# Side-chain swaps in a minibinder for a HicB antitoxin

Our target was a HicB-family antitoxin from Actinomycetes, part of a toxin-antitoxin system. Its sequence may represent a single domain: MSELNVTATRWEGGWELEIGPDQHTSVRSLAKARQQVVDFLDTVTPEVNHSTWTINIIPCLGGLEQAVRAAKQSTVQAALLSANAAKQSRNVARQLRNQGYTVADCAVILGVSRSRVSQLVNS

The site combined a strand surface, carrying the target's W11, E16, H24, T25 and S26, with a helix bearing F40, T43 and V44. Target loops added D22 and R28.

The binder had 85 residues and met this site mainly through its second and third helices. It started as: PSEEERKRSRRVQRRMMRLARKVIKDPKLKDKLVKLIYANFGGEMSLEWNLNFLIRVINKLIKRFPEEKEQLLEIKKEAEKILSQ

All structures and binding outcomes here were computed, and none was measured in an experiment. Each round made one swap in the incumbent, the best design up to that point.

## Round 1: K35R

Under K35R, predicted affinity for the target went down. In the binder's second helix, K35 had rested against the target's V44 and hydrogen-bonded to its backbone. The arginine variant could not be placed reliably, so its contacts offered no explanation, and lysine stayed.

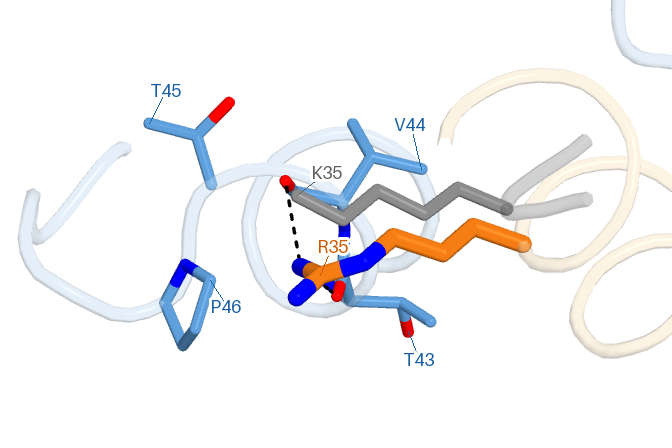
K35R near target residues T43, V44, T45 and P46, with the old side chain gray, the new one orange and the target's residues blue. These views use one predicted model apiece and draw its polar contacts as dashes; the discussion ignores those that don't recur across predictions.

## Round 2: L36I

With L36I, the binder's computed affinity fell. Its L36, also in the second helix, had leaned on the target's H24. Isoleucine branches closer to the backbone and may have fitted less well, although the modelled complex was too uncertain to tell. Leucine was kept.

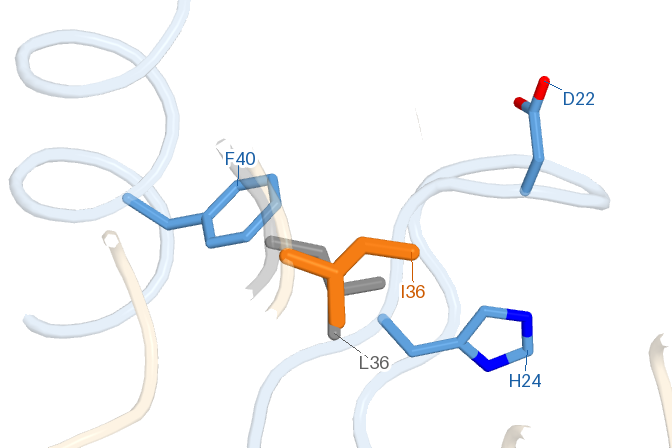
L36I beside the target's D22, H24 and F40.

## Round 3: R56Y

Swapping in R56Y gave a stronger predicted binder, which became the incumbent. On the third helix, arginine had touched the target's W11 and formed a salt bridge with its E16. Tyrosine kept both partners, now hydrogen-bonding to E16. Its ring may have suited W11 in this design, but other contacts also shifted: binder W49 reached target G13, while binder E44 lost a hydrogen bond and a salt bridge.

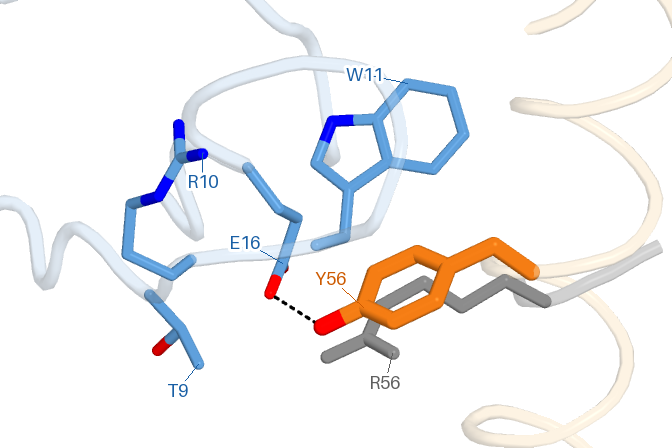
R56Y with the target's T9, R10, W11 and E16.

## Round 4: K35G

Under K35G, modelled affinity dropped sharply, and the incumbent stood. Lysine had lain against the target's V44, which glycine hardly reached. Losing that contact probably hurt, as may glycine's tendency to loosen a helix.

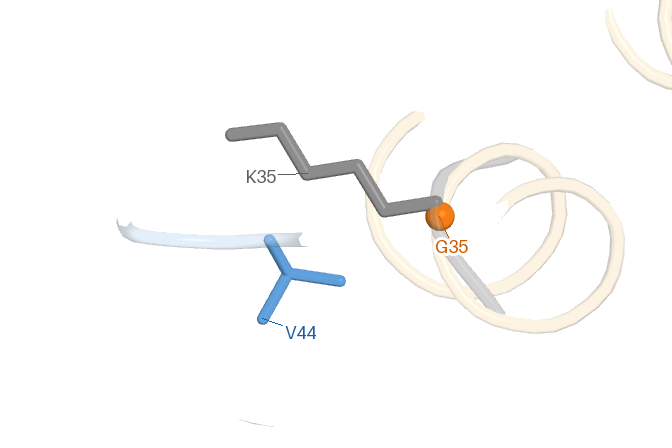
K35G beside the target's V44.

## Round 5: F53W

With F53W, predicted affinity fell steeply. The binder's F53 sat on the third helix at the heart of the site, among the target's W11, E16, H24, T25 and S26. No dependable arrangement emerged for tryptophan, whose larger ring plausibly lacked room. Phenylalanine remained.

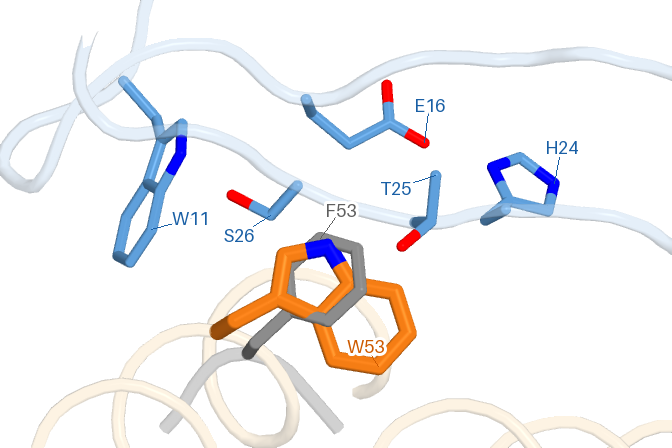
F53W among the target's W11, E16, H24, T25 and S26.

## Round 6: W49H

Swapping in W49H strengthened predicted binding, and the swap was carried forward. Early in the third helix, tryptophan had spread across the target's W11, G13, S26 and R28, with a hydrogen bond to the G13 backbone. Histidine hydrogen-bonded to target S26 and lay against S26 and V27. A smaller ring may have settled more easily on these strands.

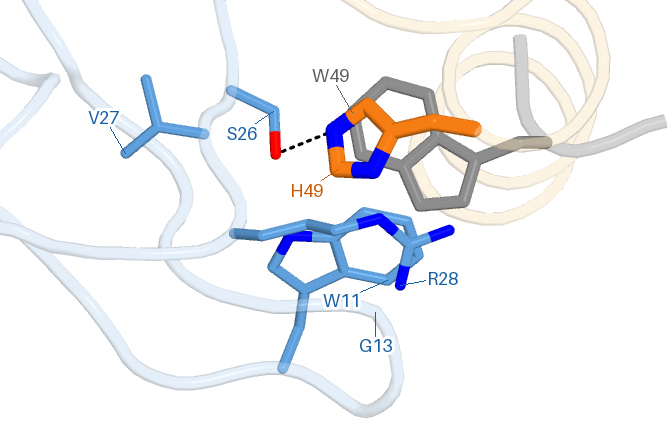
W49H with the target's W11, G13, S26, V27 and R28.

## Round 7: A39V

Under A39V, computed affinity held about steady. From the second helix, alanine had touched the target's F40, and valine reached its T43 as well. The extra nonpolar bulk brought no clear benefit, so alanine stayed.

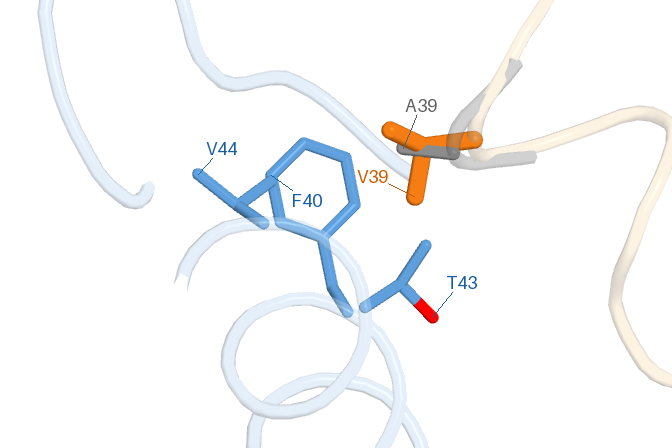
A39V facing the target's F40, T43 and V44.

## Round 8: Y38F

With Y38F, predicted affinity stayed roughly where it was. At this second-helix position, either ring rested on the target's T43, suggesting that the hydroxyl contributed little. The incumbent kept tyrosine.

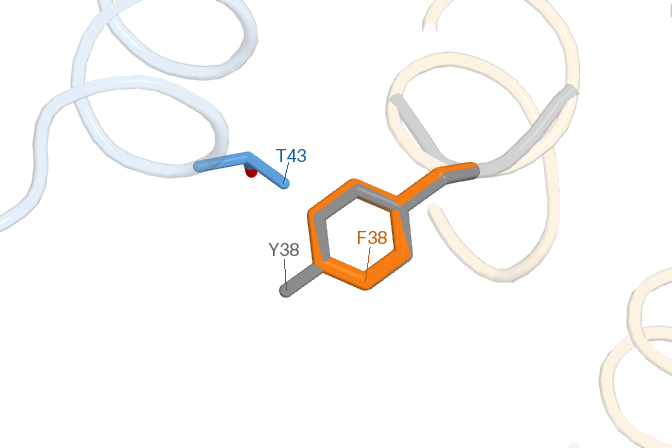
Y38F beside the target's T43.

## Round 9: K32V

Swapping in K32V left a stronger binder by prediction, and a new incumbent. Lysine, in the second helix, had made a salt bridge with the target's D22, whereas valine simply touched that residue. Along the same helix, binder K35, L36 and A39 regained contact with target V44, H24 and T43, respectively, although binder M45 and H49 lost some packing. Better seating of the helix may have outweighed the lost charge pair.

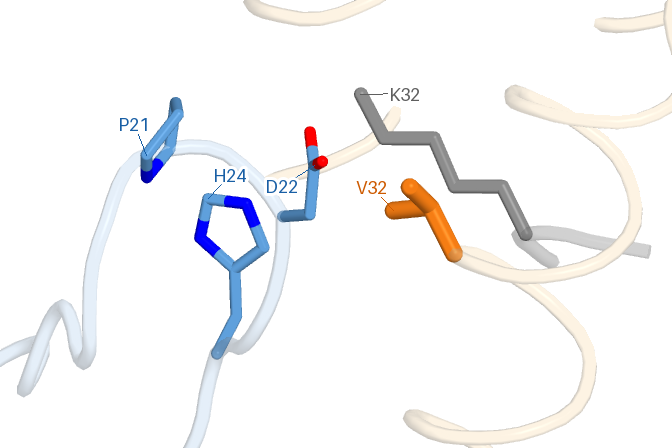
K32V near the target's P21, D22 and H24.

## Round 10: L36Y

Under L36Y, expected affinity went down, and leucine stayed. Tyrosine still met the target's H24, but binder K35 and A39 lost contact with target V44 and T43, and binder H49 traded target W11 for R28. The bulkier ring may have nudged the helix away. Together with L36I, this suggested a preference for leucine's shape.

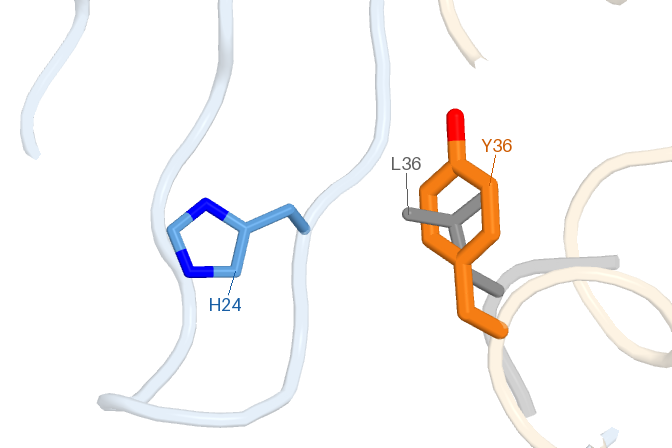
L36Y beside the target's H24.

## Round 11: Y56R

With Y56R, modelled affinity barely moved. Arginine kept contact with the target's W11 and replaced tyrosine's hydrogen bond to target E16 with a salt bridge. Tyrosine was retained, but its earlier advantage seemed to depend on the rest of the binder, which had since changed at positions 32 and 49.

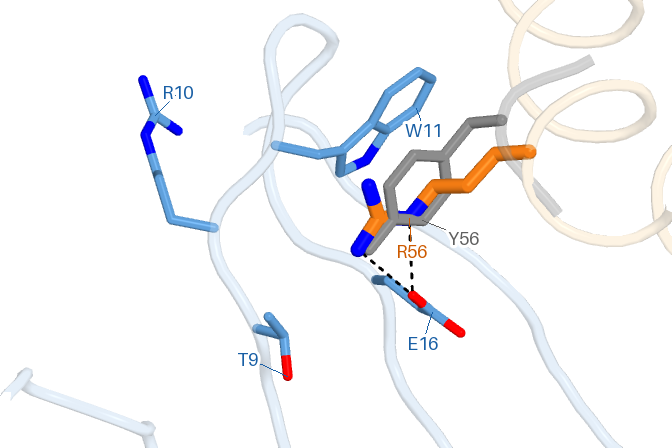
Y56R with the target's T9, R10, W11 and E16.

## Round 12: K60L

Swapping in K60L left a binder predicted to be about as good. From the third helix, lysine had formed salt bridges with the target's E16 and E18, while leucine only grazed its E16 and H24. New contacts from binder L36 and N40 to target F40 may have compensated, or the bridges may have been worth little. Lysine remained.

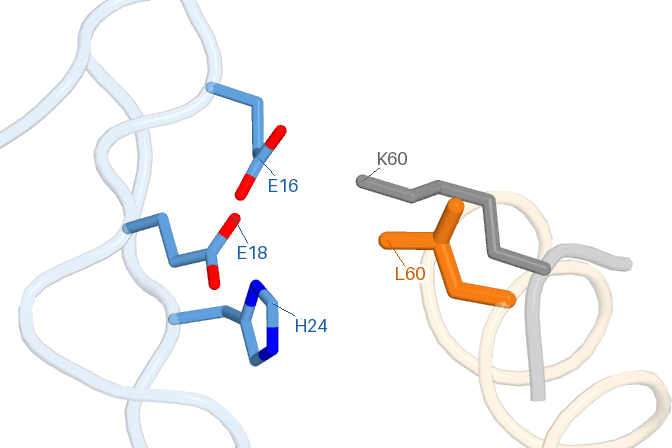
K60L near the target's E16, E18 and H24.

## Round 13: M45L

Under M45L, predicted affinity was essentially unchanged. In the loop between the binder's two contacting helices, leucine lay against the target's R28 as methionine had. Either nonpolar chain apparently served, and the incumbent stood.

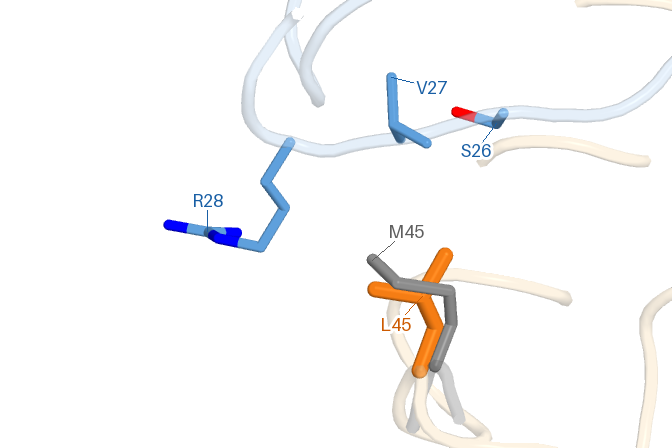
M45L beside the target's S26, V27 and R28.

## Round 14: N40Q

With N40Q, computed affinity stayed about level. Late in the second helix, asparagine had hydrogen-bonded to the target's T25 and the backbone of its H24. The longer glutamine kept the T25 bond and reached the backbone of target S26 instead, seemingly an even trade. Asparagine was kept.

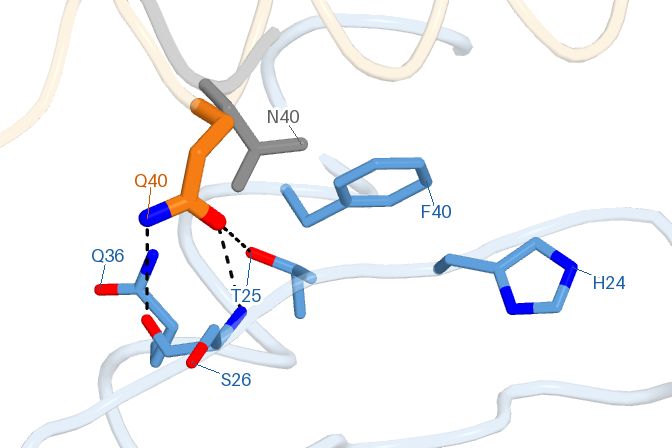
N40Q with the target's H24, T25, S26, Q36 and F40.

## Round 15: H49F

Swapping in H49F gave much the same predicted binding, so histidine stayed. It had touched the target's W11 and hydrogen-bonded to target S26. Phenylalanine gave up that bond but covered the target's W11, G13, S26, V27 and R28. The bond therefore looked replaceable, and ring size seemed the likelier reason for the earlier gain over tryptophan.

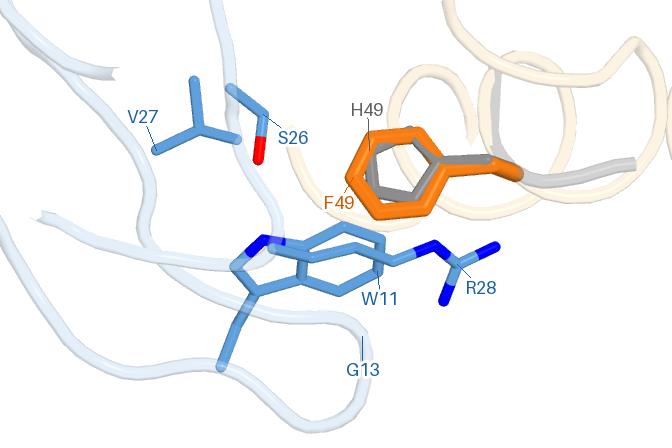
H49F with the target's W11, G13, S26, V27 and R28.

## Round 16: Y56F

Under Y56F, modelled affinity held roughly steady. Phenylalanine preserved the packing against the target's W11 and E16 without the hydrogen bond to E16, which suggested that this bond added little. Tyrosine remained.

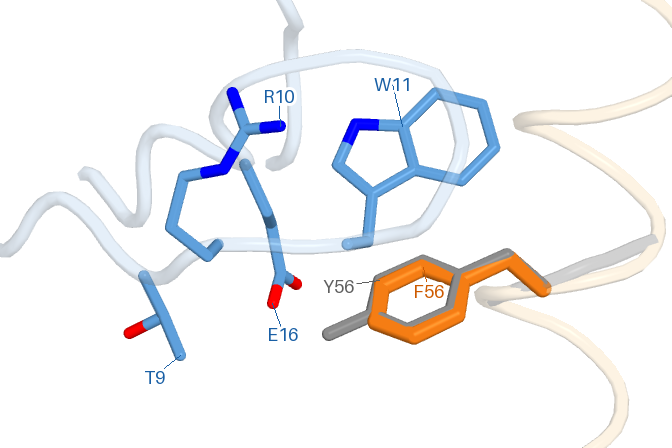
Y56F with the target's T9, R10, W11 and E16.

## Round 17: Y38Q

With Y38Q, predicted affinity stayed close to where it was. Glutamine took over tyrosine's contact with the target's T43, so an aromatic ring appeared unnecessary there. The swap was not carried forward.

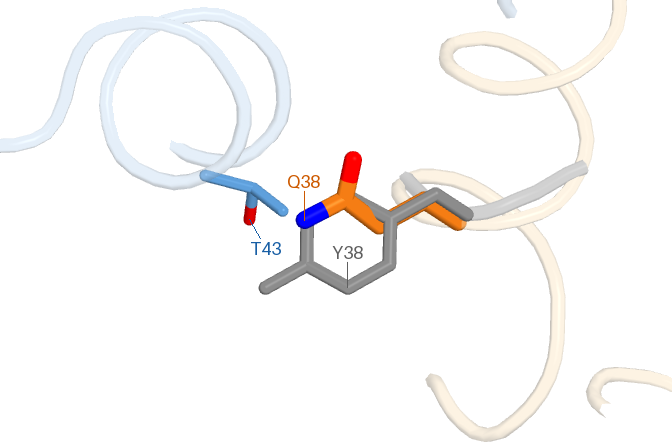
Y38Q beside the target's T43.

## The design with R56Y, W49H and K32V

The best design overall was the incumbent from round 9, which carried R56Y, W49H and K32V and was predicted to bind far better than the start. Its sequence was: PSEEERKRSRRVQRRMMRLARKVIKDPKLKDVLVKLIYANFGGEMSLEHNLNFLIYVINKLIKRFPEEKEQLLEIKKEAEKILSQ

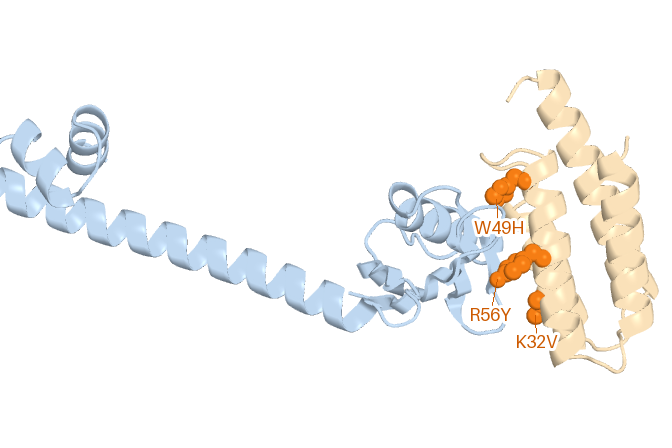
The whole final complex, with the target pale blue, the binder pale orange and the side chains that differ from the start as orange spheres.

So what did this target want from a binder? In the confidently modelled final interface, binder F53 lay at the centre of the strand surface, and binder L36 and V57 met target H24. Binder K35 and A39 rested on the target's helix, while binder N40 hydrogen-bonded to target H24 and T25.

The predictions favored phenylalanine at binder position 53, leucine at 36, lysine at 35 and valine over lysine at 32. At 49 they favored a single ring, either histidine or phenylalanine. An aromatic ring at 56 suited the target's W11, although arginine did about as well in the final setting.

They left more freedom elsewhere on the binder, accepting either amide at 40, alanine or valine at 39, methionine or leucine at 45, a ring or glutamine at 38, and lysine or leucine at 60. What they disfavored was tryptophan at 49, isoleucine or tyrosine at 36, arginine at 35 and, most strongly, glycine at 35 or tryptophan at 53.